# Nanobody design against a Lysobacter DUF7674 family protein

Target, a DUF7674 family protein from Lysobacter: MNYDQAAMELASRVRRRFPEEASRTDLWLEERGSADLPQSGYLWIEAFAGRVTDAVRDRRSANVIELTGFFAVEYREGSAAVQHIIDVAFAENILFGIDADARRWAWPHIATAIRQLYAGIWGVPRP

Starting nanobody, numbered sequentially: QVQLQESGGGLVQPGGSLRLSCAASGTISEIYTTGWYRQAPGKERELVASIKVYMGIQYAESVEGRFTISRDNVKNTLYLQMNSLKPEDTAMYYCRDPGGNSWGQGTQVTVSS

Modelled complex:
């Protein structure tokens, strides 16, 4: 099963909604040699989750709400393929490398559908 | 369609070492997100280590310094070298390819004296 077409289409919608965050994601990937690797919508969405991670580190609650809220809408309205990509590429990775205090702070700001996906793999962050 | 097969688990004394392998069947020209997860009886499944194309290697705090994840792209095999094993490392260990929505069948690691 190859979900990459759905991921590329999702990435296009993300780029239109969040052009500044998308540009930072492109630069982040370029700095890590993306020009030398095959194009992948999955890997782009995975990298974009880092924009939520950045917002959490900086305690920027409005960005956490906006970013995760967009993906929650895409999840509710999306195909099974889009739902899978949001689960394993985005939701799984939004708190990657974040310490426990930051995860607890972030939890109420993350859209409910995205929290549920995250908790399905990692459990709910504890107080 | 990619299938994953873990191996290398077993019974070991505290302080011992094991090397887990995860062989992939089919074509994996690119491992999107791959990692080792574990689940002990009565506990939630947890990430142990991951290796990602752009984000690099991450370890759970409980295994950092003791476990090493690596990948052999020629053999399409993911490894987890586990050193200084403790009883709390006892669990079923799984590898995962979330891009293909795949889990392996698991390999049991038991650490007891």

All structures and binding outcomes here are computer predictions, not measurements.

## G99H

The binder's Gly99, in CDR3, only grazed target Tyr3 and Tyr42. With histidine there, the candidate ranked about level with the start, which was kept. His99 hydrogen-bonded to target Asp4 and lay against Tyr42, but binder Thr33 lost its Tyr42 contact, perhaps cancelling the gain.

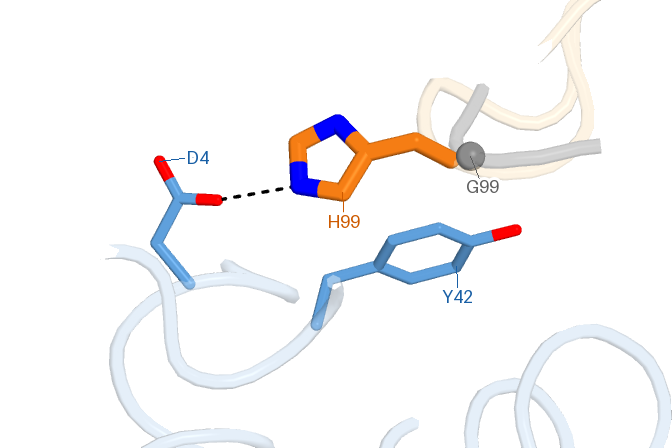
G99H near target Asp4 and Tyr42, with the old side chain gray, the new one orange and target residues blue. Here and below, any dashes link polar atoms that lie close in one sampled model; a bond that most other predictions lack is treated as absent in the text.

## Y32L, K52Q, G99D and N101Y

Binder Tyr32 (CDR1) touched target Tyr42 and Leu43. Lys52 (CDR2) met the target through an Glu46 salt bridge, an Asn93 hydrogen bond and contact with Phe96. In CDR3, Gly99 made little contact and Asn101 touched target His84. The candidate ranked lower and could not be placed reliably. Losing an aromatic ring and a charge pair may have contributed.

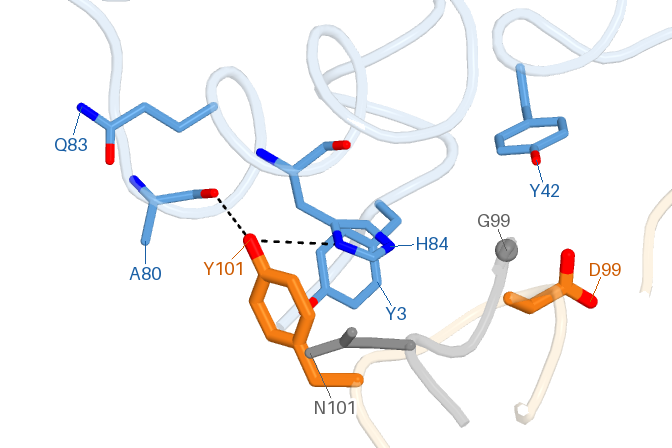
N101Y and G99D with target Tyr3, Tyr42 and His84.

## E30Y, Y32F, M55T and G99L

Besides Tyr32 and Gly99, this candidate replaced binder Glu30 (CDR1), which had no stable contact, and Met55 (CDR2), which lay against target Trp28, Glu46 and Phe96. It was a poorer predicted binder. Its position on the target was uncertain, so contacts could not explain the decline.

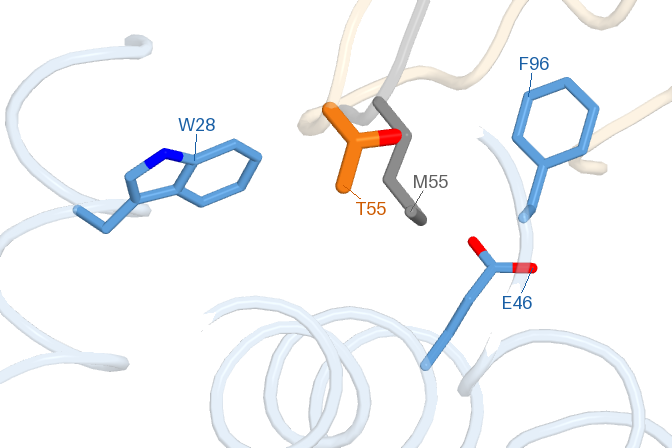
M55T with target Trp28, Glu46 and Phe96.

## Y32R, T33L, Y54D and R96P

Binder Tyr32 and Thr33 both touched target Tyr42, and Thr33 hydrogen-bonded to Glu46. Tyr54 (CDR2) nestled among target Trp28, Leu29, Arg32, Ser34, Leu37 and Leu43, while Arg96 (CDR3) skimmed target Val88. The candidate ranked far lower, with no dependable binding geometry, and the start remained the best design so far. Aspartate probably suited Tyr54's largely hydrophobic pocket poorly, although any of the changes could have mattered.

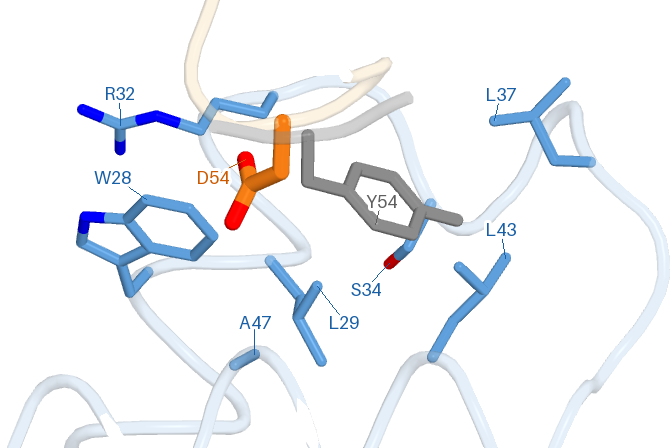
Y54D, laid onto the earlier design's pose, with target Trp28, Leu29, Leu37 and Leu43.

## P98K and G99E

Binder Pro98, in CDR3, touched target Val88 and made a backbone hydrogen bond to His84; neighbouring Gly99 contributed little contact. The modelled interface improved greatly, and both changes were carried forward.

Lys98 kept the backbone bond and added a salt bridge to target Glu92. Glu99 hydrogen-bonded to target Ser40 and rested on Tyr42, despite the like charge of nearby Asp4. Binder Tyr32 gained target Leu37 and Pro38, while Lys52 lost its salt bridge to target Glu46. The new polar contacts plausibly anchored CDR3, but neither change was tested alone.

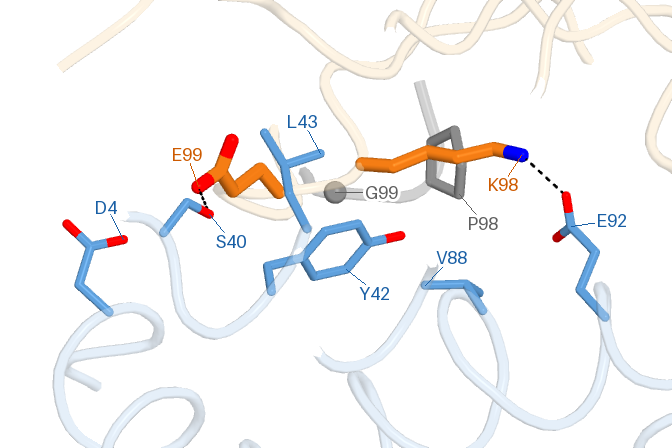
P98K and G99E with target Asp4, Ser40, Tyr42 and Glu92.

## S50A and E99N

Binder Ser50 (CDR2) lightly touched target Glu92, and Glu99 engaged target Ser40 and Tyr42. This candidate ranked lower than the best design so far. Ala50 had no stable contact, Asn99 only brushed target Tyr3, and binder Tyr32 shifted from target Leu37, Pro38 and Leu43 to Tyr42. Removing the repulsion with target Asp4 apparently did not offset these losses.

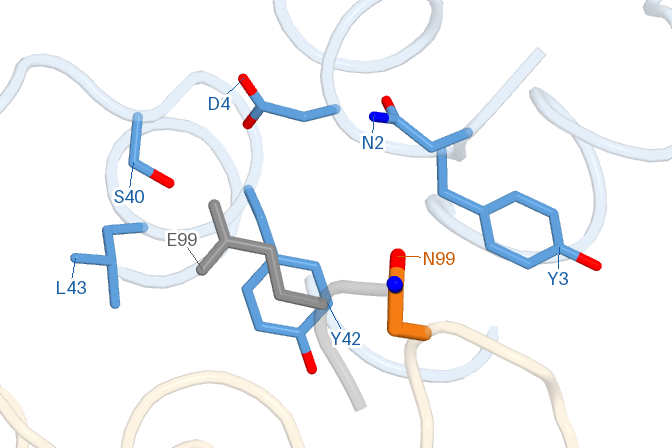
E99N with target Tyr3, Asp4, Ser40 and Tyr42.

## T33S

Binder Thr33 sat against target Tyr42 and hydrogen-bonded to Glu46. Serine gave a better predicted binder and was retained. It preserved both interactions, and binder Lys98 now also reached target Tyr42. Removing a methyl group may have eased crowding while keeping the useful hydroxyl.

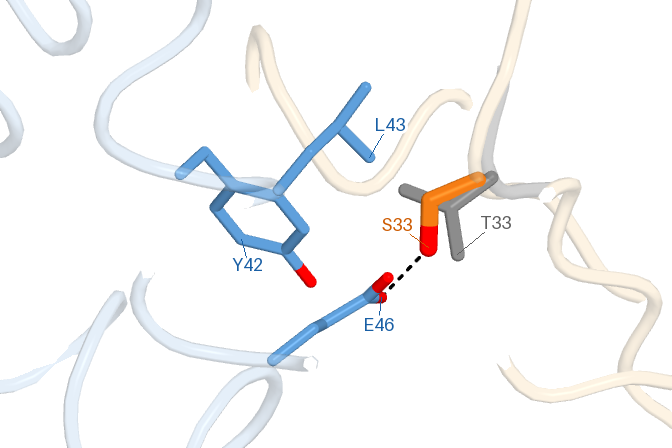
T33S with target Tyr42, Leu43 and Glu46.

## Y32W, S50L, K52R and N101D

Binder Tyr32 covered target Leu37, Pro38 and Leu43, and Ser50 grazed target Glu92. Lys52 bonded to target Glu92 and Asn93, and Asn101 hydrogen-bonded to target Tyr3. The modelled interface deteriorated sharply. Trp32 kept the same partners and Leu50 reached target Trp122, but Arg52 lacked the Glu92 salt bridge and Asp101 the Tyr3 bond. Binder Glu99 also lost its bond to target Ser40. Together, these polar losses may have outweighed the added packing.

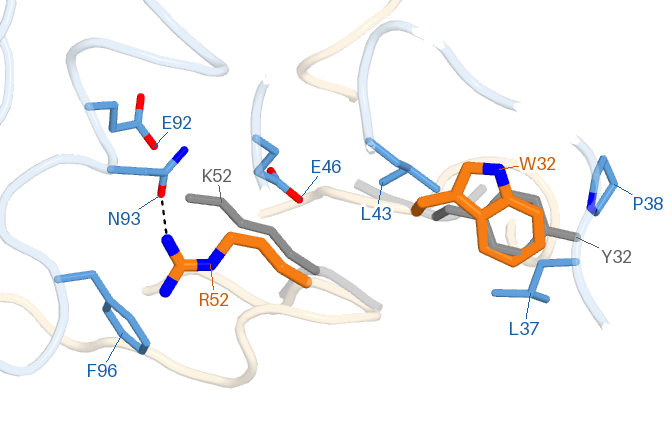
K52R and Y32W with target Leu37, Pro38, Glu46, Glu92 and Asn93.

## I57T and N101Y

Binder Ile57 (CDR2) made marginal contact with target Phe96, while Asn101 touched target Tyr3 and His84. The pair of changes ranked much lower. Thr57 had no stable contact, Tyr101 kept both neighbours without the hydrogen bond to Tyr3, and binder Lys98 left target Tyr42. The bulky ring may have disturbed CDR3, though its effect was not isolated.

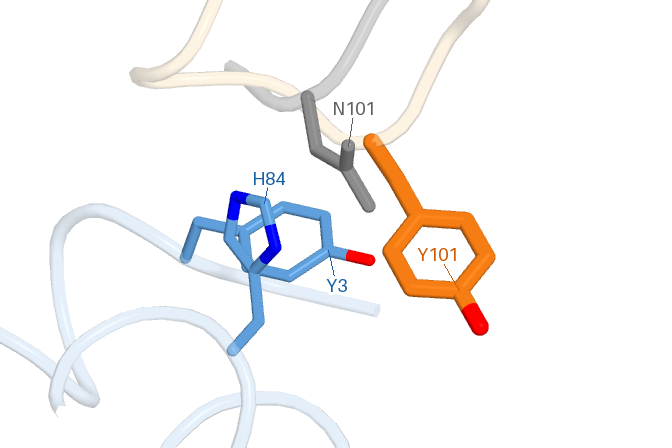
N101Y with target Tyr3 and His84.

## Y32D, Y59T, K98A and N101S

Binder Tyr32 covered the target's Leu37 patch, Tyr59 (CDR2) skimmed target Trp122, Lys98 paired with target Glu92, and Asn101 bonded to target Tyr3. The result was a far poorer predicted binder. Asp32 retained only target Leu43, and Ala98 only its backbone bond to target His84. Thr59 remained peripheral, and Ser101 hydrogen-bonded to target Tyr3 and His84. Losing the ring and the salt bridge offered the likeliest explanation.

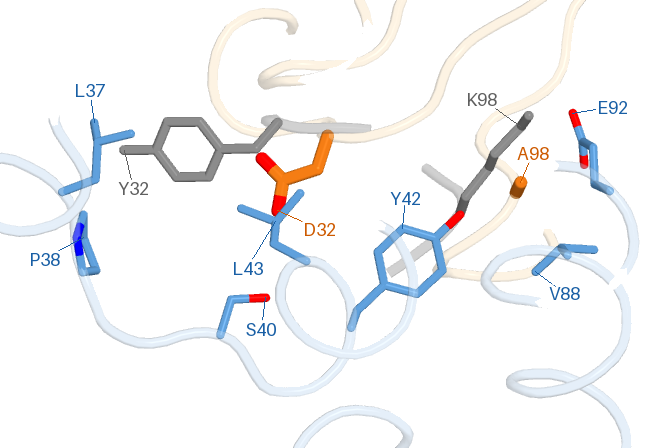
K98A and Y32D with target Leu37, Pro38, Tyr42 and Glu92.

## K52P, V53I, Y54F and M55R

In CDR2, Lys52 bonded to target Glu92 and Asn93, Val53 touched target Leu37, Tyr54 filled its pocket, and Met55 met target Trp28, Glu46, Asn93 and Phe96. Replacing all four made the modelled interface much worse. Pro52 lost both polar bonds, Ile53 moved to target Leu43, and Phe54 kept most of the pocket. Arg55 hydrogen-bonded to target Thr53 and the Asn93 backbone. Proline may have both removed an anchor and distorted the loop.

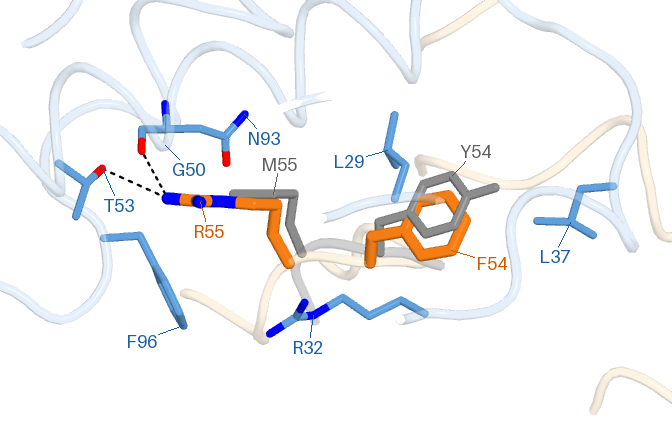
Y54F and M55R with target Leu29, Leu37, Thr53, Asn93 and Phe96.

## Y32P and S33A

These adjacent CDR1 residues spanned target Leu37, Pro38, Tyr42, Leu43 and Glu46. The candidate fell far below the best design so far. Neither Pro32 nor Ala33 held a stable contact, and binder Glu30 and Ile31 met target Pro38 and Leu43 instead. The loop seemed to have shifted without its ring and hydroxyl.

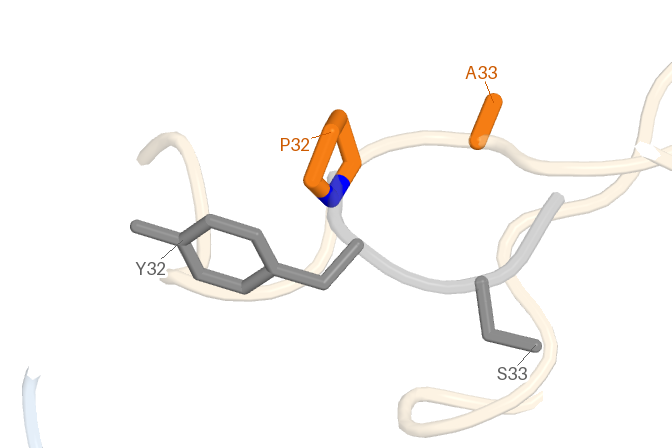
Y32P and S33A, with the old binder laid onto the new pose and no target residue close enough to draw.

## K98R

Binder Lys98 lay against target Tyr42, paired with Glu92 and bonded through its backbone to His84. Arginine ranked far lower. It kept both bonds and added packing and a hydrogen bond at target Val88, but lost Tyr42. The contacts did not readily explain so large a drop, which suggested that shape mattered as well as charge.

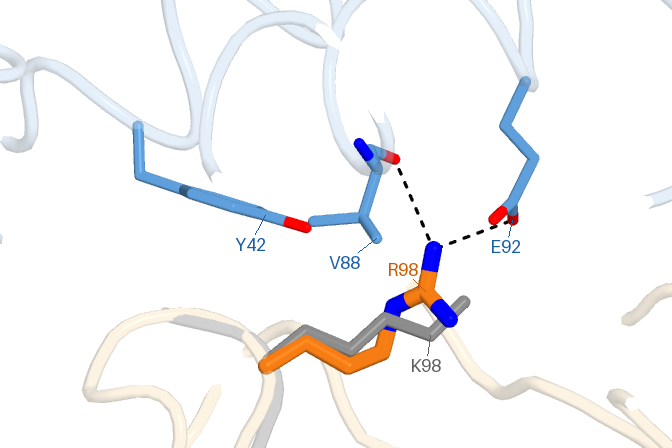
K98R with target Tyr42, Val88 and Glu92.

## S33R

Binder Ser33 touched target Tyr42 and hydrogen-bonded to Glu46. With arginine, the modelled interface deteriorated markedly. Arg33 still touched Tyr42 but made no bond to Glu46, despite their opposite charges, and binder Tyr32 lost target Leu37, Pro38 and Leu43. The site was probably too tight for a long side chain.

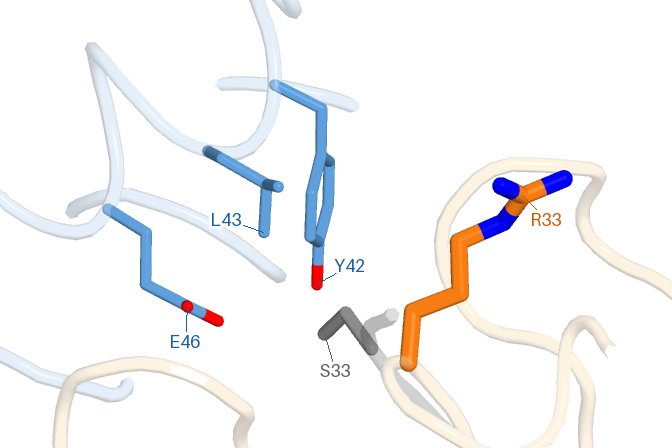
S33R with target Tyr42, Leu43 and Glu46.

## K52R, M55I, I57T and G100Y

Binder Lys52 bonded to target Glu92 and Asn93, and Met55 lay among target Trp28, Glu46, Asn93 and Phe96. Ile57 and Gly100 (CDR3) only brushed target Phe96 and Tyr3, respectively. The candidate ranked higher and became the best design so far.

Tyr100 leaned on target Asp4 and hydrogen-bonded to it. Arg52 kept the bond to target Asn93 but lost Glu92, which gained a hydrogen bond from binder Ser50. Ile55 gave up target Trp28, and Thr57 stayed marginal. The added Asp4 contact was a plausible source of the gain, but no change could be credited individually. K52R and I57T had both appeared in lower-ranked candidates, showing how a combination can obscure its parts.

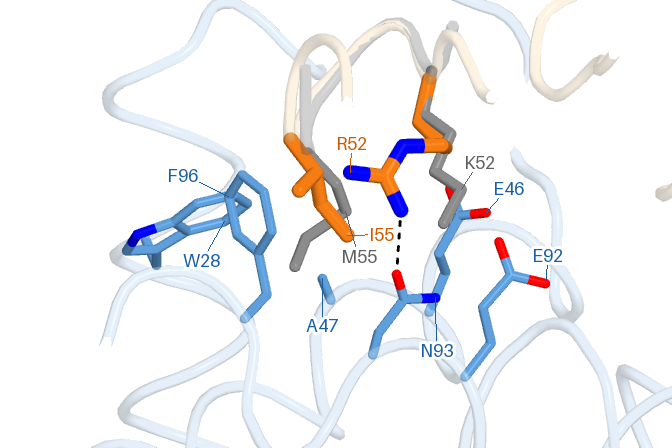
M55I and K52R with target Trp28, Glu46, Glu92, Asn93 and Phe96.

## T34M

Binder Thr34, in CDR1, had no stable target contact. Methionine left the ranking essentially unchanged and was not adopted. It made no lasting contact either, consistent with a position outside the interface.

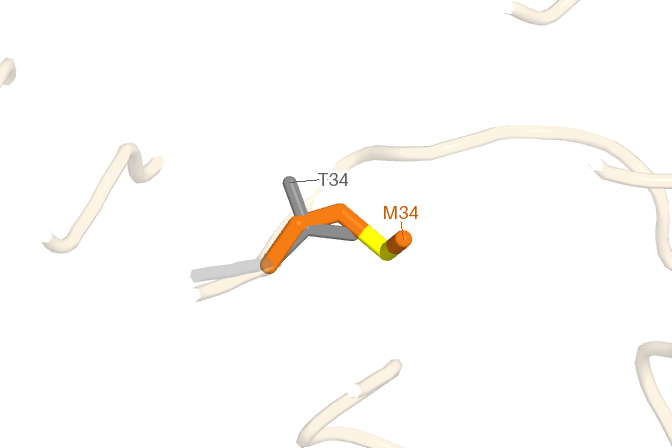
T34M, with no target residue close enough to draw.

## S33G and Y54F

Binder Ser33 hydrogen-bonded to target Glu46, and Tyr54 occupied the pocket around target Trp28 and Leu29. This candidate was a much poorer predicted binder. Gly33 only skimmed target Tyr42 and Glu46, whereas Phe54 kept every pocket contact except Ser34. Binder Tyr32 also lost target Pro38. The missing serine hydroxyl seemed the likelier cause.

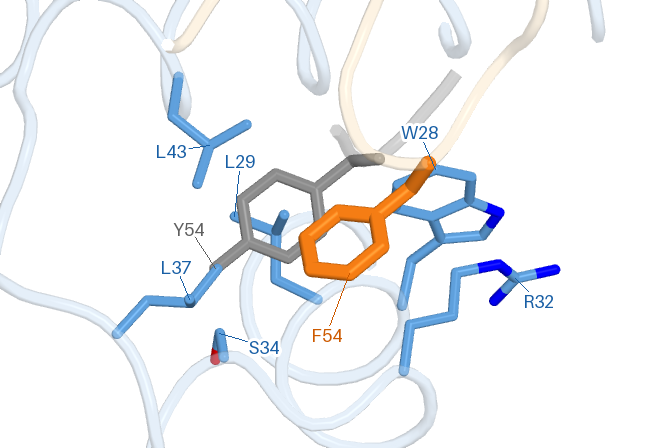
Y54F with target Trp28, Leu29, Arg32, Ser34, Leu37 and Leu43.

## Y54F

Here only the hydroxyl of binder Tyr54 was removed from that pocket. The modelled interface held roughly steady, and tyrosine was kept. Phe54 preserved all the contacts, suggesting that the ring did the work and that S33G drove the preceding decline.

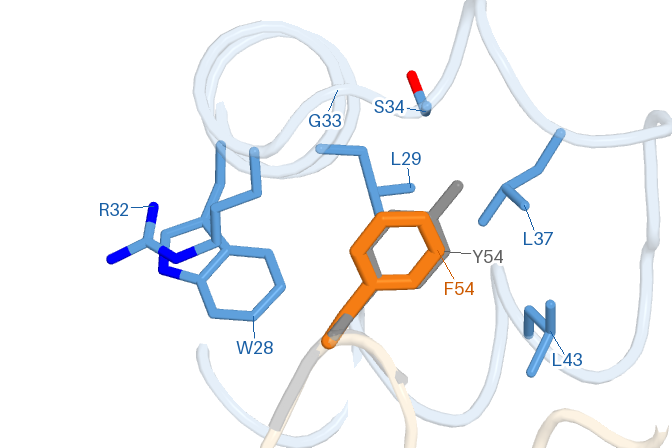
Y54F with target Trp28, Leu29, Arg32, Gly33, Ser34, Leu37 and Leu43.

## Y32T, R52Y, Q58K and K98R

Binder Tyr32 covered the target's Leu37 patch, and Arg52 bonded to target Asn93. Gln58 (CDR2) touched target Phe96 and Trp122, and Lys98 spanned target Tyr42, Val88 and Glu92. The candidate ranked far lower. Thr32 retained only target Pro38, Tyr52 switched its hydrogen bond to target Glu92, Lys58 kept its partners, and Arg98 again lost target Tyr42. K98R had been costly alone and probably contributed here.

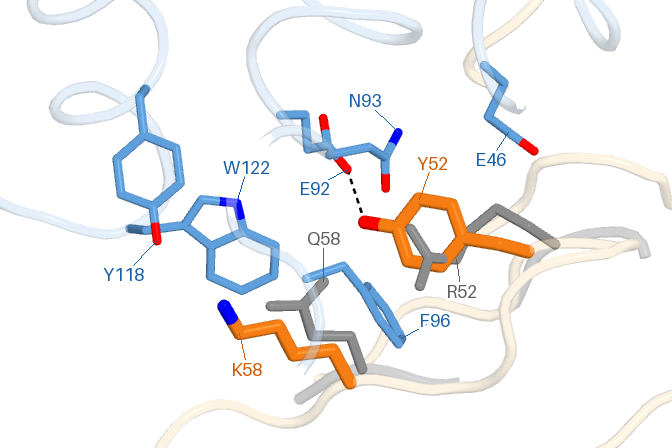
R52Y and Q58K with target Glu46, Glu92, Asn93, Phe96 and Trp122.

## Final design and target preferences

The best design overall carried T33S, K52R, M55I, I57T, P98K, G99E and G100Y. It ranked far above the start, with a confidently predicted interface.

Final sequence: QVQLQESGGGLVQPGGSLRLSCAASGTISEIYSTGWYRQAPGKERELVASIRVYIGTQYAESVEGRFTISRDNVKNTLYLQMNSLKPEDTAMYYCRDKEYNSWGQGTQVTVSS

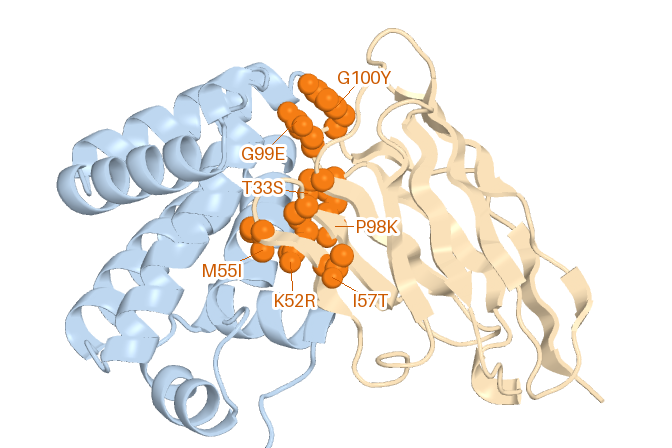
The final complex, with the target pale blue, the binder pale orange and side chains that differ from the start as orange spheres.

The predictions favored an aromatic ring, tyrosine or phenylalanine, at binder position 54 for the target's Trp28, Leu29 and Leu37 pocket. They favored a small hydroxyl side chain at 33, preferably serine, facing target Glu46, and lysine at 98 between target Tyr42 and Glu92.

On evidence from combined changes, they also favored Tyr32 over target Leu37, Pro38 and Leu43, and lysine or arginine at 52 bonding to target Asn93. In CDR3, Glu99, Tyr100 and Asn101 supplied hydrogen bonds to target Ser40, Asp4 and Tyr3, respectively. Binder Ile55, Gln58 and framework Leu47 covered the target's Phe96 and Trp122 region.

The predictions most clearly disfavored arginine at 33 or 98, even though each faced an acidic target residue. Candidates that removed the hydroxyl at 33 or the ring at 32 also consistently ranked lower.